Side-chain preferences of a nanobody designed against barrier-to-autointegration factor

The starting design is a 125-residue nanobody that lies across a largely helical surface of its target, barrier-to-autointegration factor, using all three CDR loops and part of the framework. The structures and binding effects described here, however plausible, are computed predictions and have not been measured.

Target sequence: MTTSQKHQDFVAEPIGDKSLGTLVGIGDVLGRKLEDKGFDKAYVVLGQFLVLKDLFREWLKDTCGANAKQSRDCYGCLKEWCDAFL

Starting design: EVQLVESGGRLVRTGGSLRLSCAASGYTDDYYVDGWFRQAPGKEREVVAAIPSGGGPAWYADSVKGRFTISRDNAKNTVYLQMNSLKPEDTAVYYCARVVLRLRGGYVTRAVKYWGQGTQVTVSS

Backbone model:
């Protein structure tokens, strides 16, 4: 099992006002869709993860059209970050 | 600290409607997300709806889409769940929850989840 450099970079630092593009699986297209709906910072997406947990991936698909890989990667980086920092 | 108190649960007939309220007390400038959860006998607690404080759209589980509406009145610090077209499988204790994220120096330093005590909704045939 391997993780990307983006994943490793994300989980190594505190979350703050970081942009959506720092989330694994969230590129420019998905990021703009999230921003259009008011989810404009990584910590805002973290809030959704913490409330929804196992249903976070469904939220991400419903909200910005994330595919299975994108939603799994985003869930994974947020879960690992929470395990390390919270 | 935040305290959450649900109200409005009662017995209703299949096809009926009911509005639940979740009054929050305590103040925070922090970012938060509110959710409604339910727990039927012998089942795990499940999220049915969520609404962020920052103005993003609400989200609904597939089982309640088109029937339930979550909303928030910021002046009253109250979250609502409007439940329409109720079915017997909606019978559960309904809980509200608030996840609060504390940012300090621009970074998330703490996350706390607060729960209400629950309100019983029973849907009869």

Residues are numbered sequentially along each chain, without an antibody scheme. CDR1 rests on target Y43, V44, G47 and V51. CDR2 covers target K37 and F39 and a hydrophobic patch formed by L52, L55 and W59, while CDR3 reaches from target L50 and L46 to the loop spanning P14 to D17.

In round 1, changing K to M at position 113 leaves predicted binding about where it was. This CDR3 lysine only grazes target L50 and V51, and methionine grazes L50 alone, so little seems to be at stake. The starting design is retained.

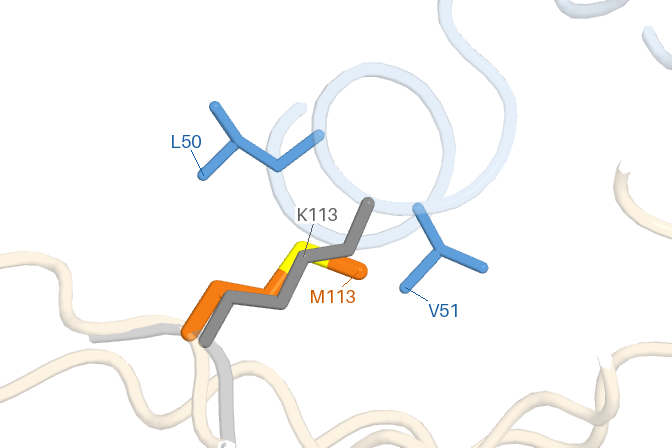
K to M at position 113 beside target L50 and V51, with the old side chain gray, the new one orange and target residues blue. Throughout, dashed lines are the polar contacts of just the one model drawn; the text goes by what most predictions agree on, which may be fewer bonds.

In round 2, the computed effect of Y to M at position 107 is neutral, and the mutation is not kept. Tyrosine lies against target P14 and I15, whereas methionine retains only P14, suggesting that this side chain's contact with I15 is dispensable.

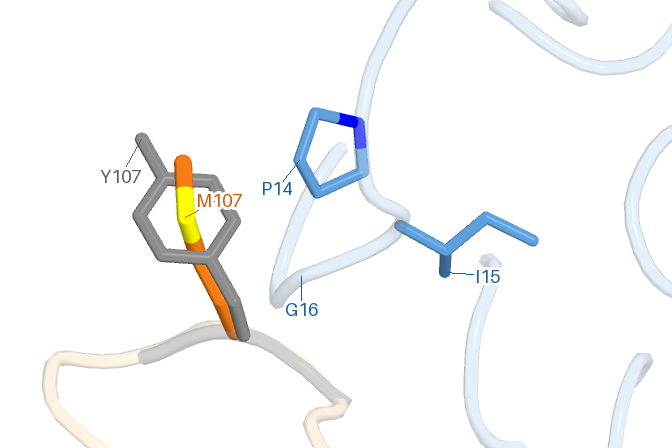
Y to M at position 107, with target P14, I15 and G16.

Carrying Y to F at position 31, V to Y at position 33 and W to F at position 59, the round 3 variant is predicted to bind far more weakly than the starting design. Binder F31 keeps its partners and Y33 adds target Q48. Binder F59 still covers the hydrophobic patch but lacks tryptophan's hydrogen bond to target D62, and binder L101 loses target L46. Either loss could contribute.

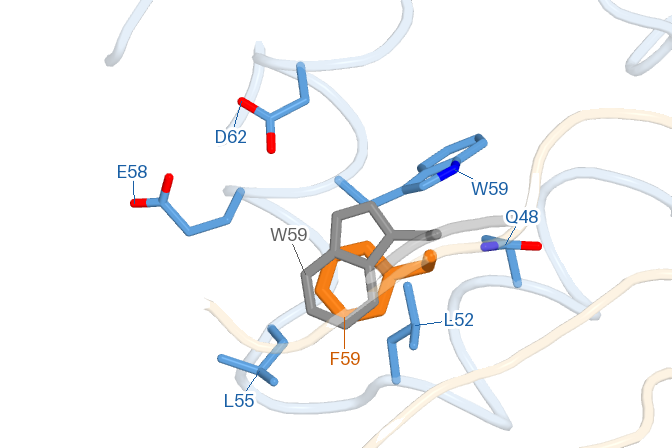
W to F at position 59, with target L52, L55, W59 and D62.

In round 4, L to Y at position 101, Y to T at position 107 and A to G at position 111 render the modelled binder far less potent. Originally, L101 meets target Y43 and L46, Y107 meets target P14 and I15, and A111 brushes target L50 and L86. The variant cannot be placed reliably, so its contacts offer no explanation.

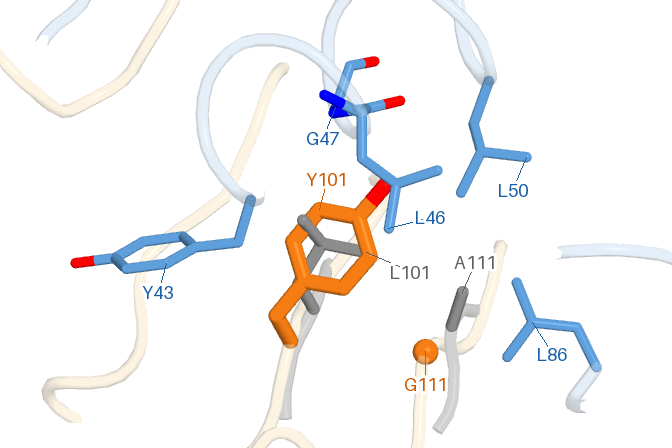
L to Y at position 101 and A to G at position 111, with target Y43, L46, L50 and L86.

Round 5, combining A to P at position 58, L to Y at position 103 and V to Y at position 112, merits attention because it improves predicted binding. Like leucine, Y103 contacts target Y43, but it also lies against target G16 and hydrogen-bonds to its backbone. Positions 58 and 112 make no lasting contact before or after. Binder G106 loses its backbone bond to target D17, and V108 its packing against target I15 and L46. Although Y103 is a plausible contributor, its effect is not isolated. All three mutations pass into the best design so far.

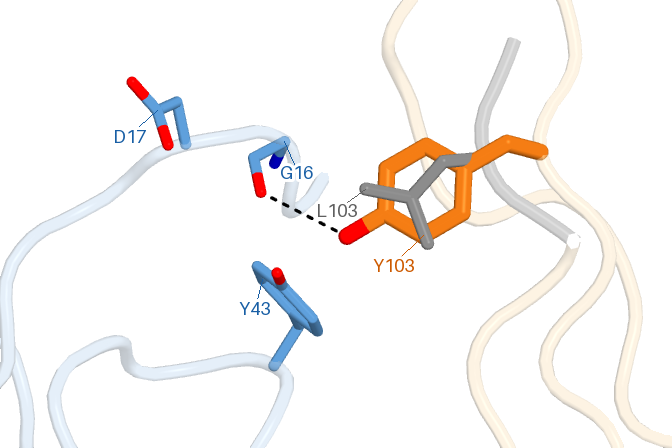
L to Y at position 103, with target G16, D17 and Y43.

When round 6 changes V to A at position 33, P to I at position 57 and W to H at position 59, predicted binding falls sharply. The smaller A33 scarcely reaches target G47 and V51, and H59 loses target L55 and the hydrogen bond to target D62. These losses appear to outweigh a new backbone bond from I57 to target K37 and new packing of binder A50 against target L52.

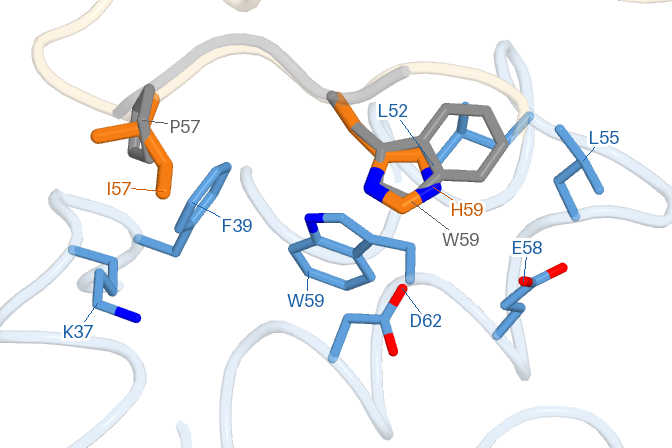
W to H at position 59 and P to I at position 57, with target K37, F39, L55 and D62.

In round 7, the computed effect of K to M at position 113, now judged against the round 5 design, is neutral. The faint contacts with target L50 and V51 disappear at no evident cost, and lysine stays.

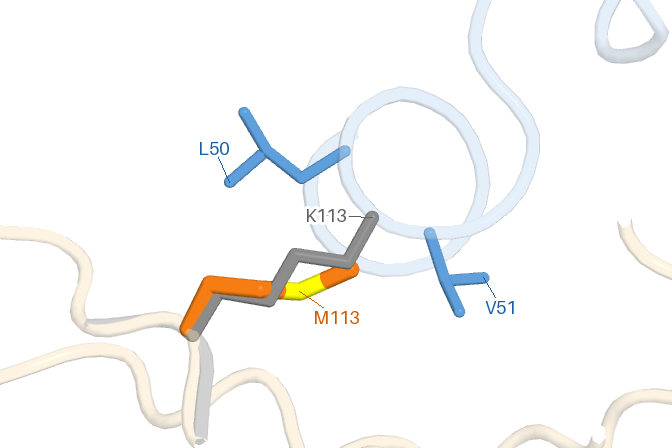
K to M at position 113, with target L50 and V51.

With Y to I at position 107, the round 8 variant is expected to bind more weakly than the best design so far. Both side chains touch target P14, I15 and G16, so the contacts do not explain the decline. Nor is a ring clearly required, since methionine is tolerated in the starting design.

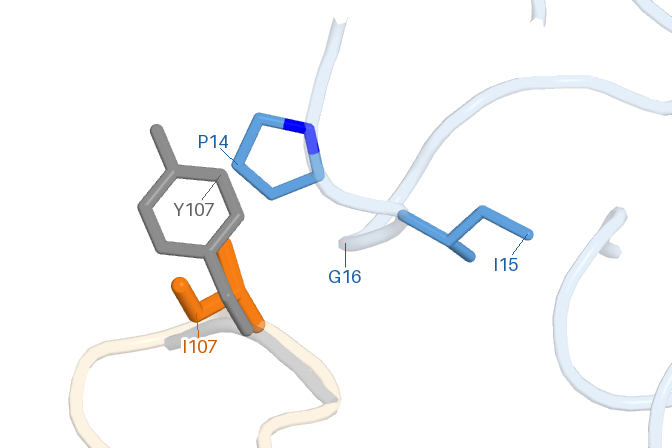
Y to I at position 107, with target P14, I15 and G16.

In round 9, P to A at position 57 makes the modelled binder more potent and is carried forward. Alanine gives up target F39 but stays against target K37, with which it forms a backbone hydrogen bond. Proline has no amide hydrogen to donate, so freeing the backbone is a likely reason for the gain.

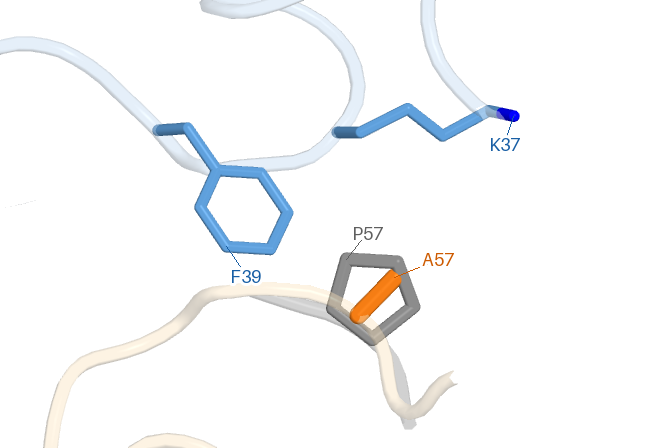
P to A at position 57, with target K37 and F39.

Round 10, with G to S at positions 55 and 56 and L to I at position 101, is notable for greatly impairing predicted binding. S55 remains peripheral, while S56 engages target G38 and F39 more closely, hydrogen-bonding to the G38 backbone. I101 exchanges target Y43 for L50, binder V108 gains packing, and Y103 loses its bond to target G16. The added contacts may come at the price of strained loops.

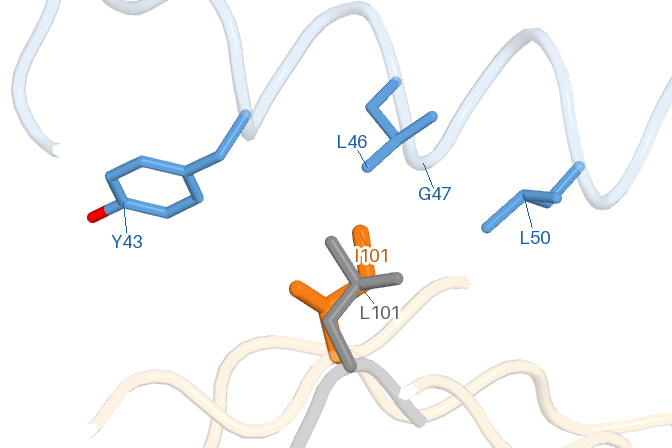
L to I at position 101, with target Y43, L46, G47 and L50.

In round 11, changing R to K at position 110 leaves predicted binding essentially unchanged. Either basic side chain merely skims target L86, consistent with a minor role, and arginine remains.

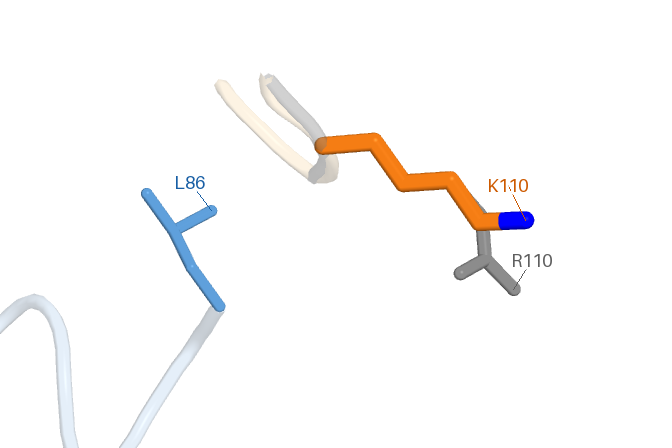
R to K at position 110, with target L86.

In round 12, the joint effect of Y to H at position 31, V to I at position 33 and Y to F at position 107 is a large reduction in computed binding. Each keeps its target partners: Y43 and V44 for the first, G47 and V51 for the second, and P14 to G16 for the third. The contacts leave this result unexplained.

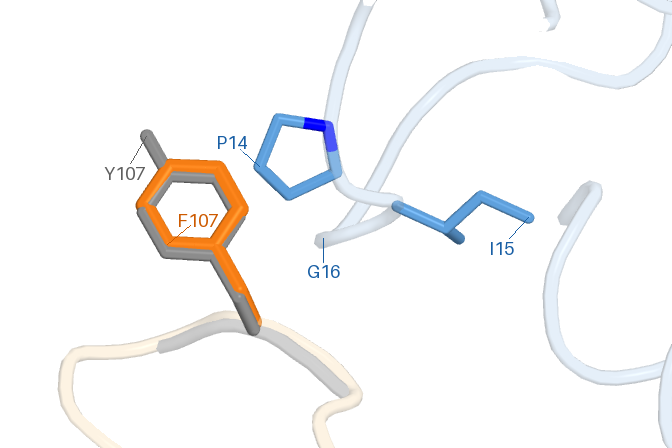
Y to F at position 107, with target P14, I15 and G16.

Carrying W to I at position 59, Y to M at position 107 and R to K at position 110, the round 13 variant is predicted to be much weaker. I59 loses target L55 and the bond to target D62, M107 holds only target P14, and binder A57, L101 and Y103 also shed interactions. Because the mutations at 107 and 110 are neutral alone, suspicion falls on removing tryptophan, although M107 is tested alone only in the starting design.

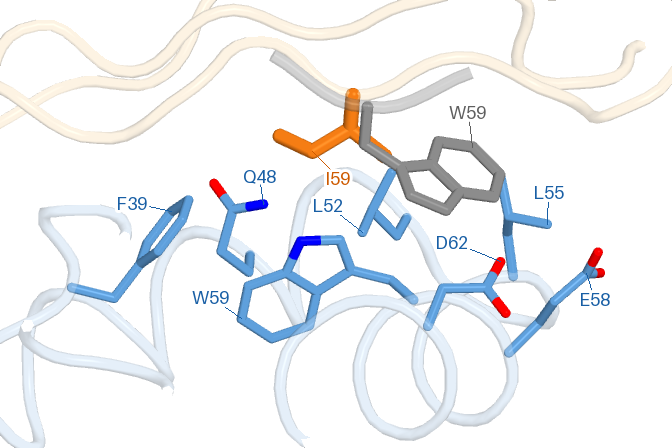
W to I at position 59, with target L52, L55, W59 and D62.

In round 14, V to T at position 33, G to V at position 56 and G to Y at position 106 render the modelled binder far less potent. A hydroxyl enters where valine meets target G47 and V51, and bulky residues replace glycines that skirt target loops. Either could be disruptive, but no dependable binding geometry emerges to support this.

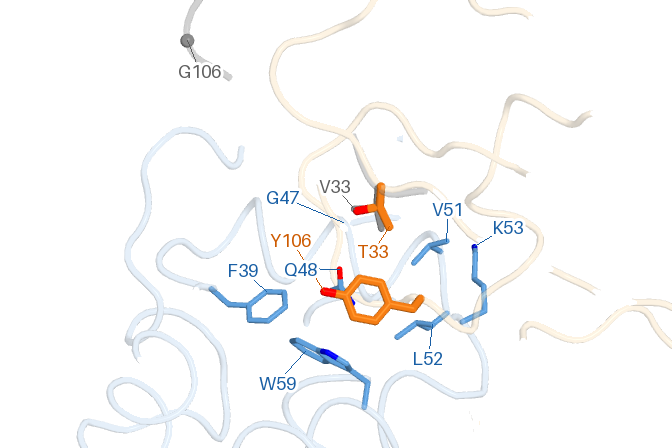
V to T at position 33 and G to Y at position 106, laid onto the earlier design's pose, with target G47, Q48 and V51.

Round 15, combining A to V at position 57, W to L at position 59 and A to G at position 111, is instructive because it severely impairs predicted binding. V57 keeps the backbone bond to target K37 and adds target F39, while G111 stays marginal. L59, however, loses target L55 and the bond to target D62, whose salt bridge with binder K65 also disappears. This again points to the tryptophan without isolating it.

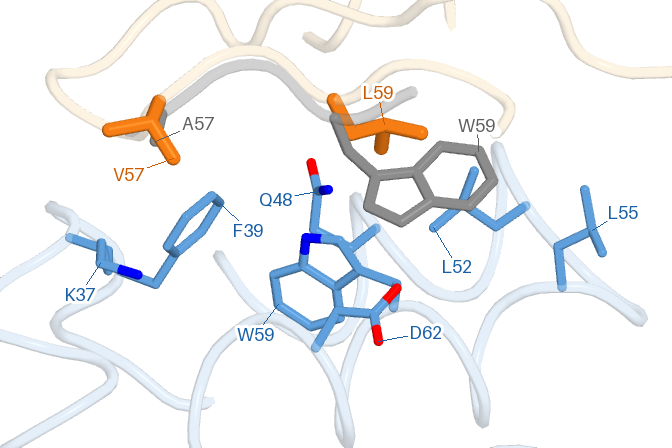
W to L at position 59 and A to V at position 57, with target K37, F39, L55 and D62.

When round 16 changes L to F at position 101, predicted binding drops steeply. The ring keeps target L46 but trades Y43 for G47 and L50. Nearby, binder Y103 loses its packing against target G16, Y107 loses target I15, and V108 loses its backbone bond to I15. The larger side chain seems to unsettle CDR3 along this target loop.

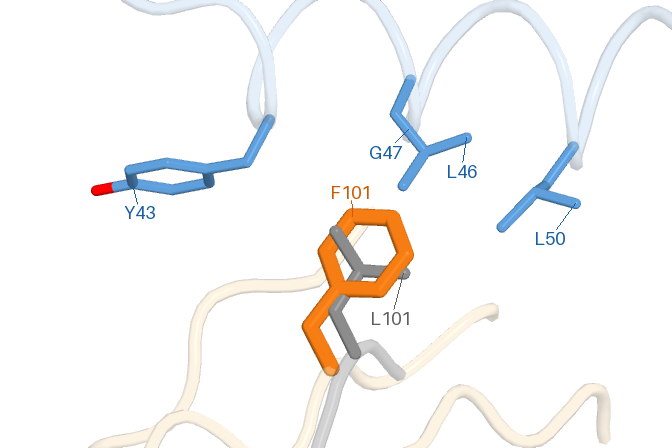
L to F at position 101, with target Y43, L46, G47 and L50.

In round 17, the effect of G to D at position 35 is a large reduction in computed binding. Glycine hardly contacts target V51, whereas aspartate presses against it, probably burying a charge on a nonpolar surface. Binder F37 and V47 lose target V51 and L55 respectively, and Y103 loses its bond to target G16.

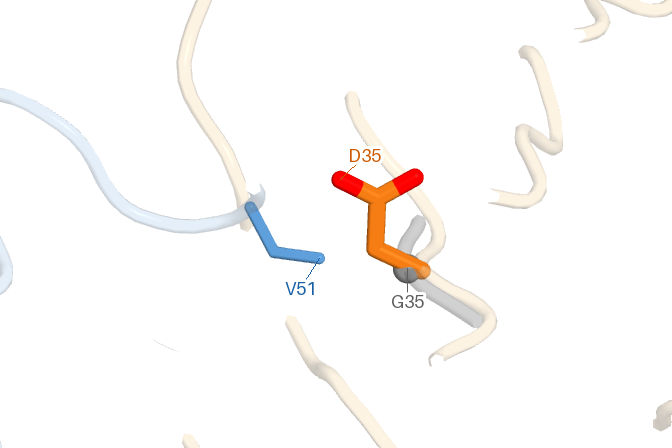
G to D at position 35, with target V51.

With Y to F at position 103, the round 18 variant is expected to bind more strongly than the round 9 design, and becomes the best design so far. Phenylalanine stays against target Y43 but gives up both the packing and the hydrogen bond with target G16. That bond may not repay the cost of removing water from the hydroxyl.

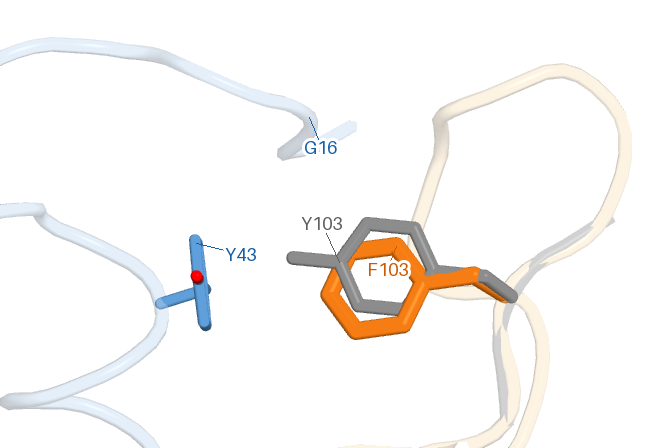
Y to F at position 103, with target G16 and Y43.

In round 19, Y to F at position 31, V to K at position 33 and A to L at position 50 make the modelled binder far less potent. Position 33 leaves target G47 and V51 to form salt bridges with target E58 and D62, and L50 only grazes the target. F31 disengages, and binder P52, A57 and W59 lose packing contacts. The salt bridges apparently belong to a shifted, poorer binding mode.

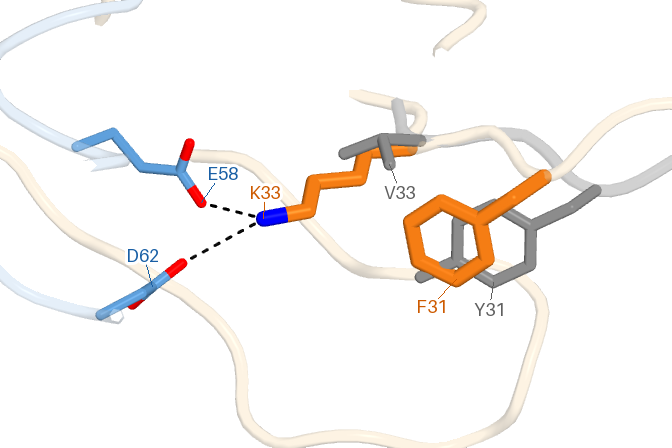
V to K at position 33 and Y to F at position 31, with the old binder laid onto the new pose beside target E58 and D62.

The best design overall is that of round 18, which differs from the start by A57, P58, F103 and Y112. It is predicted to bind far better than the starting design, through a confidently modelled interface.

Final design: EVQLVESGGRLVRTGGSLRLSCAASGYTDDYYVDGWFRQAPGKEREVVAAIPSGGGAPWYADSVKGRFTISRDNAKNTVYLQMNSLKPEDTAVYYCARVVLRFRGGYVTRAYKYWGQGTQVTVSS

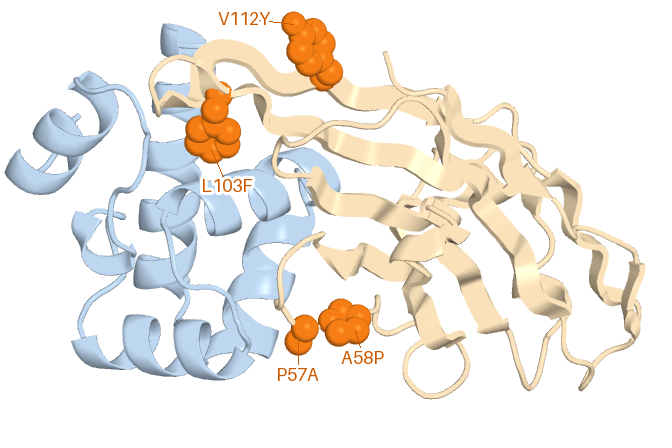
The final complex, with the target pale blue, the binder pale orange and side chains that differ from the start as orange spheres.

Against this target, the predictions favor closely fitted hydrophobic side chains supported by backbone hydrogen bonds to target K37 and I15. Single mutations give the clearest guidance: alanine over proline at binder position 57, leucine over phenylalanine at 101, phenylalanine over tyrosine at 103, tyrosine over isoleucine at 107, and glycine over aspartate at 35. Combined mutations suggest, less directly, keeping binder W59, which covers the hydrophobic patch while bonding to target D62, along with Y31 against target Y43 and V44 and the compact V33 against target G47 and V51. Binder positions 110 and 113 tolerate the mutations tried. The predictions chiefly discourage charge beside target V51, extra bulk at binder position 101 and a smaller side chain at binder position 59.